Target, 5-hydroxyisourate hydrolase from Candidatus Kentron sp. LFY: MMNISVHILDMADGRGATEVPIRLEREISPGQSIVVFVGITLPDGRRMDLLPKKAPMGIYRMIIDSGAYFARRDIVARFPRILITFRADQDVNYHLPVYIGPHAFQTYRGS

Starting nanobody: QVQLQESGGGLVQAGGSLRLSCTASGRTSSTEGMGWFRQAPGKEREFVATVNWIFSFTDYADSVKGRFTISRDNAKNTVYLQMNSLKPEDTAVYYCAASGRGGTRYEEYYDYWGQGTQVTVSS

Co-folded model of the target and the binder:
Amino acid sequence: MMNISVHILDMADGRGATEVPIRLEREISPGQSIVVFVGITLPDGRRMDLLPKKAPMGIYRMIIDSGAYFARRDIVARFPRILITFRADQDVNYHLPVYIGPHAFQTYRGS
Amino acid sequence: QVQLQESGGGLVQAGGSLRLSCTASGRTSSTEGMGWFRQAPGKEREFVATVNWIFSFTDYADSVKGRFTISRDNAKNTVYLQMNSLKPEDTAVYYCAASGRGGTRYEEYYDYWGQGTQVTVSS
Repeated sequence: MMNISVHILDMADGRGATEVPIRLEREISPGQSIVVFVGITLPDGRRMDLLPKKAPMGIYRMIIDSGAYFARRDIVARFPRILITFRADQDVNYHLPVYIGPHAFQTYRGS
Repeated sequence: QVQLQESGGGLVQAGGSLRLSCTASGRTSSTEGMGWFRQAPGKEREFVATVNWIFSFTDYADSVKGRFTISRDNAKNTVYLQMNSLKPEDTAVYYCAASGRGGTRYEEYYDYWGQGTQVTVSS
């Protein structure tokens, strides 16, 4: 069954970025979205099973509050919020790895 | 475990208002959001409103938008549902629910449920 997972890592040490606020949206039409999931990453920087059962295929957007994570560390992040839009169009698990730093971020296709 | 206690239900005439309360107790630190669902006789339970404090996110079912407002008092671990302009169609048992799995409008994200409070709107 199609699902989405995320793993957020801190660029400084390669370890999981804990308690990072994340939001997952599904695009209904241009400019319109429905919020599917709102939560934080676990101590290892992961969050699994972000979709409900029978979630529709389509365009999804992950919103990551990198700013809140770095603010807890007394760091002002250049990228306070990261938005990643991706296509989920197959019956697989879409894993989204994201490295975050105060002045850079990186993502790639993890699965 | 999280325990939820609803209050504030009752009988009200159409066009009236009620305020429901739900107080959470137990291991509340693991919850990320709370919401209200309702079930009318002979119907499936349906989403009403949710508040998630990770992003200060709120959402509402289309049938209650503009009439119902959800809010939270962090200090009291309490969520409120202010219901205005009530209609006979709002008659249902209202359930408070809490989620540690990113709860939004989808019932399956809610792991803890109250026993429900009856709201009856007479015409």

The site centres on a largely hydrophobic target strand, Ile34 to Ile40, with Arg23, Arg26, Arg47 and a loop around Pro52 nearby. Numbering runs sequentially along each chain, not by an antibody scheme. All structures and binding effects here are computed predictions, not laboratory measurements. Each variant mutates the best nanobody so far, the incumbent, and is compared with it.

## Variant 1

What does Arg101Ser+Arg105Tyr do in CDR3? Predicted binding is far weaker. Arg101 only grazes the target's Phe37 and Arg47, and Arg105 has no steady partner, yet the variant cannot be placed reliably. These sparse contacts do not explain the loss.

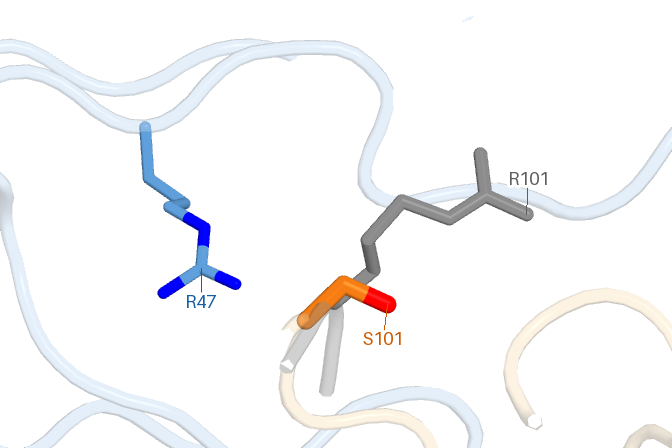
Arg101Ser near target Arg47, with the old side chain gray, the new one orange and the target blue. These views use one predicted model apiece and draw its polar contacts as dashes; the description keeps to bonds found in a majority of the models.

## Variant 2

How does Thr104Val+Tyr109Gln, also in CDR3, fare? It is predicted to boost binding and becomes the incumbent. Valine gives up threonine's hydrogen bond to the target's Val36 backbone but adds Val35 to its packing against Val36 and Phe37. Gln109 now bonds to that backbone, dropping tyrosine's contacts with target Leu50 and Pro52. The binder's Gly102 also gains a backbone hydrogen bond with target Val38.

The mutations may cooperate, with valine covering nonpolar surface while glutamine satisfies the backbone, but neither is tested alone.

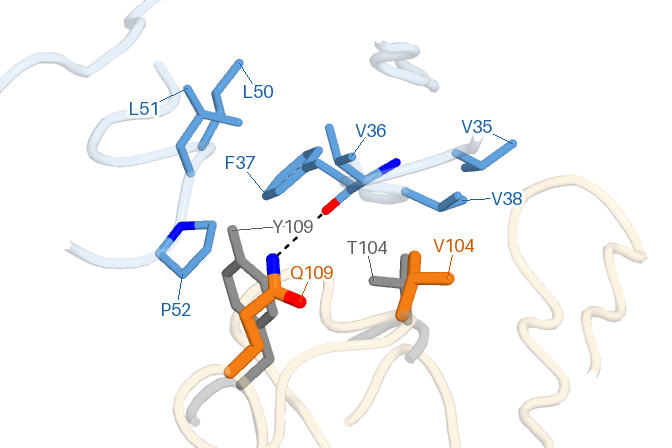
Thr104Val+Tyr109Gln beside target Val35 to Val38 and Leu50 to Pro52.

## Variant 3

What comes of shrinking a CDR2 side chain with Phe55Val? Predicted binding is stronger, and the mutation is kept. The ring spans the target's Pro21, Ile22, Arg23, Val38 and Asp65, whereas valine touches Pro21, Val38 and Gly39. A compact hydrophobic group may fit the strand better than a ring reaching toward charged residues. The gain comes even though the binder's Glu32 and Asn52 lose hydrogen bonds to the target backbone.

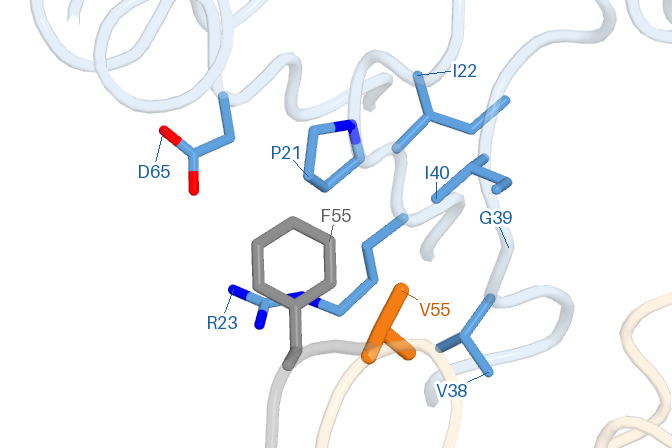
Phe55Val among target Pro21, Arg23, Val38, Gly39 and Asp65.

## Variant 4

Does Gly33Thr in CDR1 change anything? It is predicted to diminish binding. Neither residue steadily touches the target, and the binder's Gln109 even gains packing against target Pro52, so contacts offer no explanation. Perhaps the loop needs glycine's small size or flexibility.

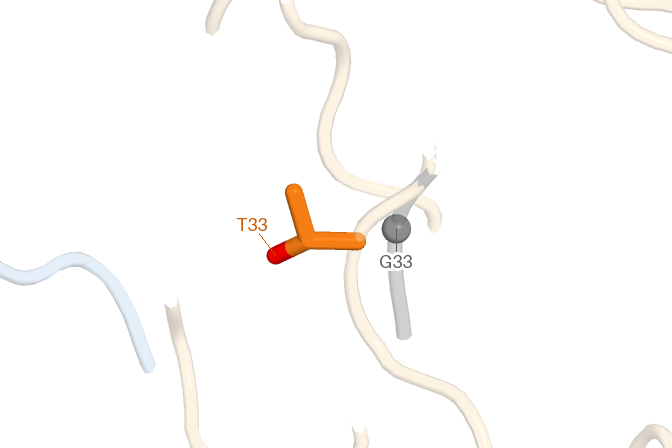
Gly33Thr, with no target residue close enough to draw.

## Variant 5

What if Tyr106Phe removes a hydroxyl from CDR3? The mutation is predicted to be harmless but no help, so the incumbent stays. Both rings rest against the target's Val36 and Pro52, suggesting that the hydroxyl contributes little in this design.

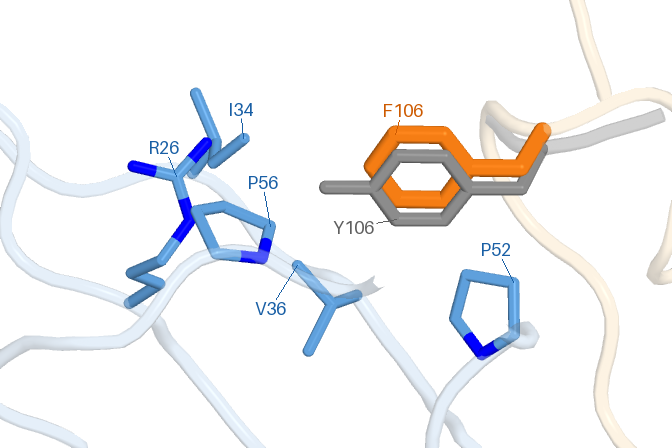
Tyr106Phe near target Arg26, Val36, Pro52 and Pro56.

## Variant 6

Where does Glu32Gly+Arg101Lys, spanning CDR1 and CDR3, lead? To weaker predicted binding. Glycine forfeits the salt bridge to target Arg47, although the backbone of Lys101 now bonds to that arginine. The backbone bond with target Val38 also shifts from the binder's Gly102 to Gly103. Either the lost charge pair or the shifted loop could be responsible.

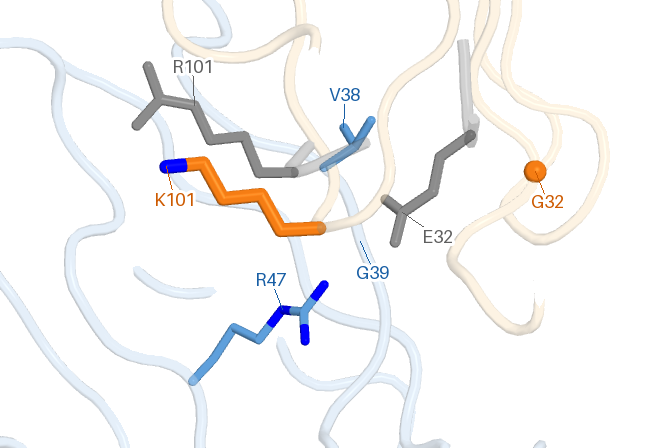
Glu32Gly+Arg101Lys near target Val38, Gly39 and Arg47.

## Variant 7

What happens when Arg101Leu+Glu108Gln removes two CDR3 charges? The pair is predicted to be harmful. Gln108 still touches target Pro52 but lacks glutamate's hydrogen bond to the backbone of target Lys53. Leu101 bonds through its backbone to target Arg47, while the binder's Gly102 again lets go of the strand.

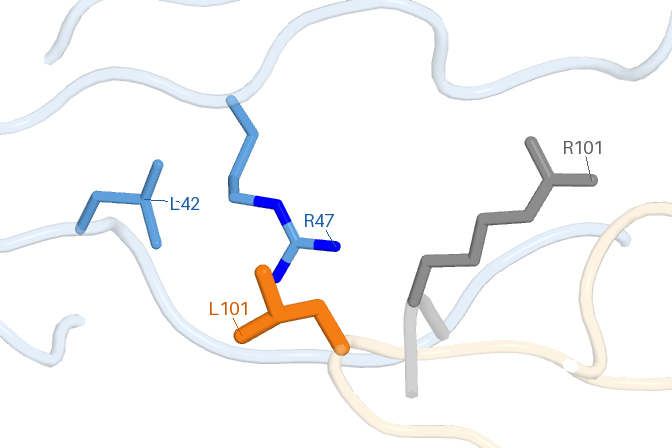
Arg101Leu beside target Leu42 and Arg47.

## Variant 8

How does CDR3 respond to Gly102Met+Val104Met? Predicted binding is much weaker. In the incumbent, Gly102 bonds to the target's Val38 backbone and Val104 lies across Val35 to Val38. With the methionines, no dependable arrangement emerges. Long side chains may not fit where the chains approach so closely.

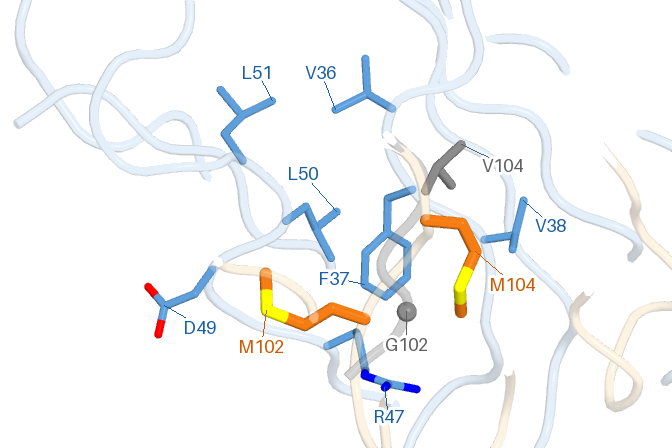
Gly102Met+Val104Met near target Val36 to Val38, Arg47 and Leu50.

## Variant 9

What about Ile54Val+Arg101Ile, in CDR2 and CDR3? Together they are predicted to diminish binding. Val54 preserves the contact with target Ile40. Ile101, like lysine and leucine before it, gains a backbone bond to target Arg47 as Gly102 loses its bond with target Val38. That recurring exchange looks unfavorable, though a second mutation accompanies it each time.

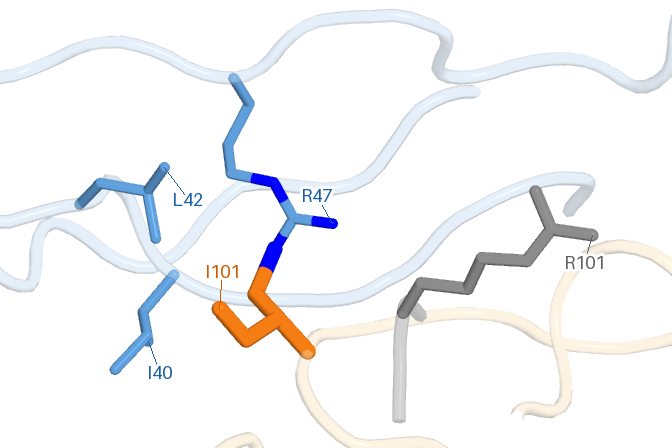
Arg101Ile beside target Ile40, Leu42 and Arg47.

## Variant 10

What follows from Phe57Pro+Glu108His, in the same two loops? Predicted binding falls sharply, and the complex becomes uncertain. Phe57 ordinarily covers target Val35 and Val38, while Glu108 engages target Pro52 and Lys53. Proline removes an aromatic surface and constrains the backbone, and histidine removes a negative charge, so both footholds may suffer.

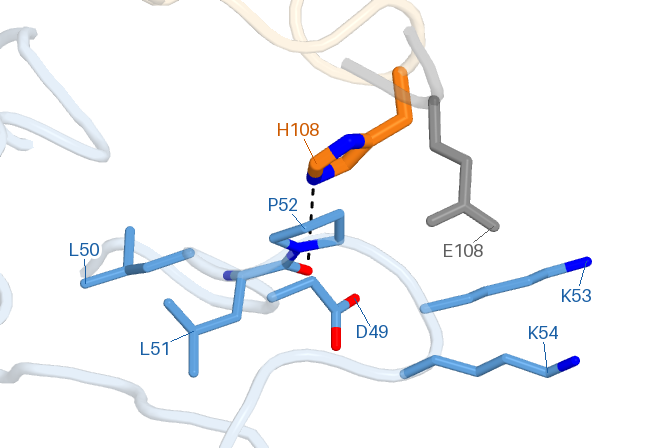
Glu108His beside target Asp49 to Lys54.

## Variant 11

How does Arg101Ser+Arg105Tyr fare on the present incumbent? Predicted binding is stronger, and both mutations are carried forward. Ser101 merely brushes target Arg47. Tyr105 keeps the packing that Arg105 has by now acquired against target Ile34 and adds a backbone bond with Val35. The binder's Val104 gains a backbone bond with target Val36, while Tyr106 and Gln109 reach target Pro56 and Pro52, respectively.

CDR3 now pairs with the target much like an added strand, a shape tyrosine tends to favor. The same pair is predicted to be very harmful in the starting design, so the intervening mutations probably prepare this arrangement.

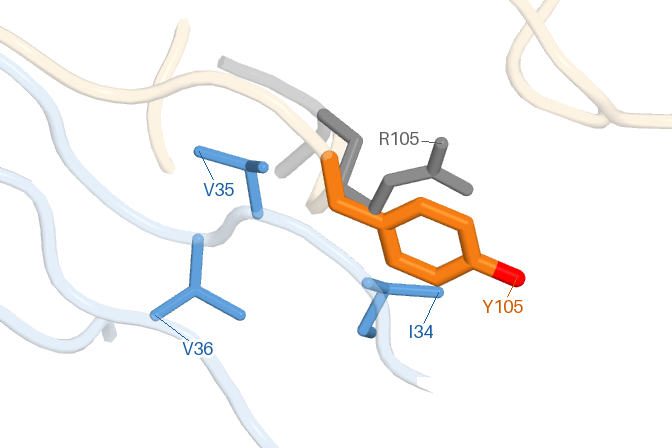
Arg105Tyr along target Ile34, Val35 and Val36.

## Variant 12

What does Gly103Ser+Tyr106Phe do to CDR3? It is predicted to diminish binding greatly. Tyr106 now hydrogen-bonds to target Arg26, and phenylalanine loses both that bond and the contact with Pro56. Ser103 gains a backbone bond with target Val38, but Val104 loses its own with target Val36. The once dispensable hydroxyl may now matter, or serine may distort the loop.

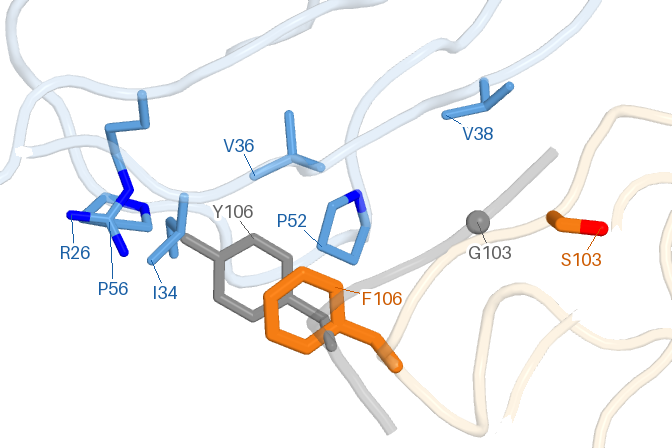
Gly103Ser+Tyr106Phe near target Arg26, Val36, Val38, Pro52 and Pro56.

## Variant 13

And Val55Ala+Val104Thr, across CDR2 and CDR3? Predicted binding is far weaker, with no trustworthy placement of the binder. Between them, the valines cover target Val35 to Gly39. Alanine offers less nonpolar surface and threonine brings back a hydroxyl, either of which could loosen that packing.

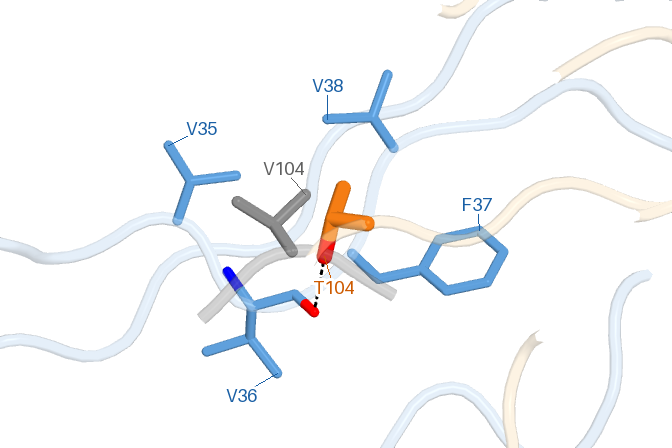
Val104Thr against target Val35 to Val38.

## Variant 14

What if Ile54Trp+Tyr105Leu adds an aromatic residue to CDR2 and takes one from CDR3? The combination is predicted to be very harmful. Trp54 still touches target Ile40. Leu105 meets target Val36 instead of Ile34, and the backbone bonds of both binder residues 104 and 105 disappear. Lost strand pairing is a likely cause, though tryptophan's bulk may contribute.

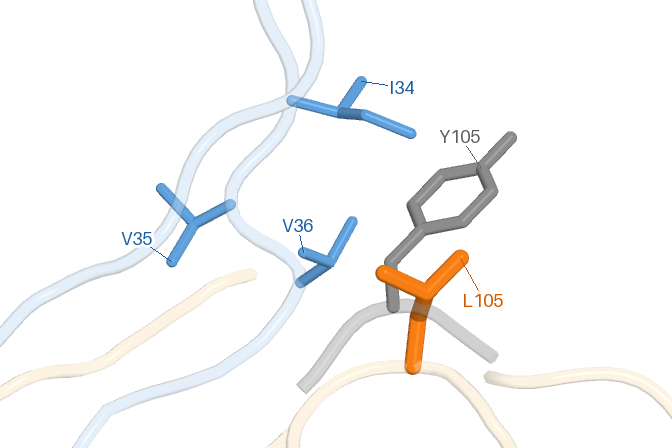
Tyr105Leu beside target Ile34, Val35 and Val36.

## Variant 15

How do the more polar residues of Val55Asp+Tyr106His fare? Predicted binding is much weaker. Asp55 trades packing against target Val38 and Gly39 for a salt bridge with Arg23. His106 retains only target Pro52, and Val104 loses its backbone bond. The new charge pair, even with added contacts from the binder's Glu32 and Ile54, apparently cannot repay these losses.

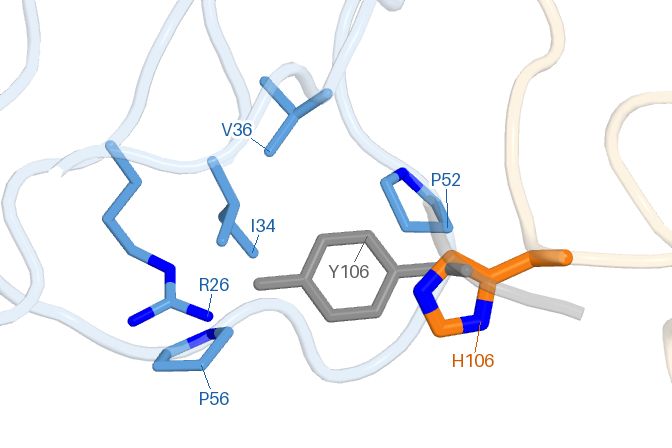
Tyr106His near target Arg26, Val36, Pro52 and Pro56.

## Variant 16

What is the effect of Tyr105Phe in CDR3? Predicted binding is essentially unchanged, and the incumbent stays. Phenylalanine preserves the packing against target Ile34 and the backbone bond with Val35, so the ring seems sufficient here.

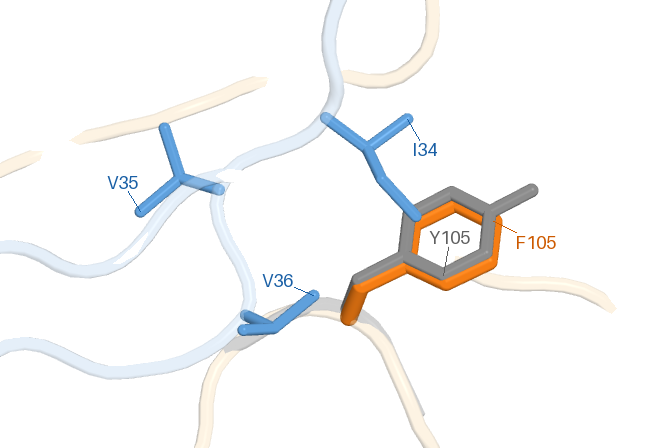
Tyr105Phe along target Ile34, Val35 and Val36.

## What this target wants

The best design is variant 11, carrying Phe55Val+Arg101Ser+Thr104Val+Arg105Tyr+Tyr109Gln. Its interface is modelled with confidence, and its predicted binding is far stronger than the starting nanobody's.

Final sequence: QVQLQESGGGLVQAGGSLRLSCTASGRTSSTEGMGWFRQAPGKEREFVATVNWIVSFTDYADSVKGRFTISRDNAKNTVYLQMNSLKPEDTAVYYCAASGSGGVYYEEQYDYWGQGTQVTVSS

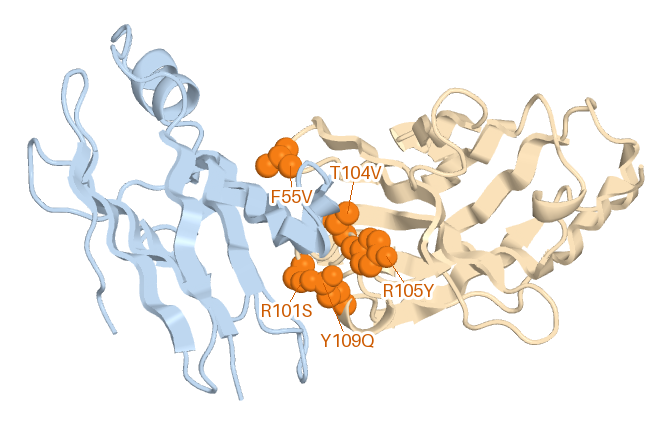
The final complex, with the target pale blue, the binder pale orange and the mutated side chains as orange spheres.

The predictions favor a CDR3 that pairs its backbone with the target's Val35, Val36 and Val38 while covering the strand's hydrophobic side chains. On the binder, that means glycines at 102 and 103, valine at 104, an aromatic ring at 105, tyrosine at 106 to reach target Arg26, and glutamine at 109 to bond with the target backbone. Around this core, they favor a compact valine at 55, hydrophobic residues at 54 and 57, glycine at 33, and Glu32 opposite target Arg47.

They argue against bulk at 102 and 104, polar replacements at 55 and 104, and new contacts that cost strand pairing. Most of these preferences come from paired mutations, and they can shift as the surrounding residues change.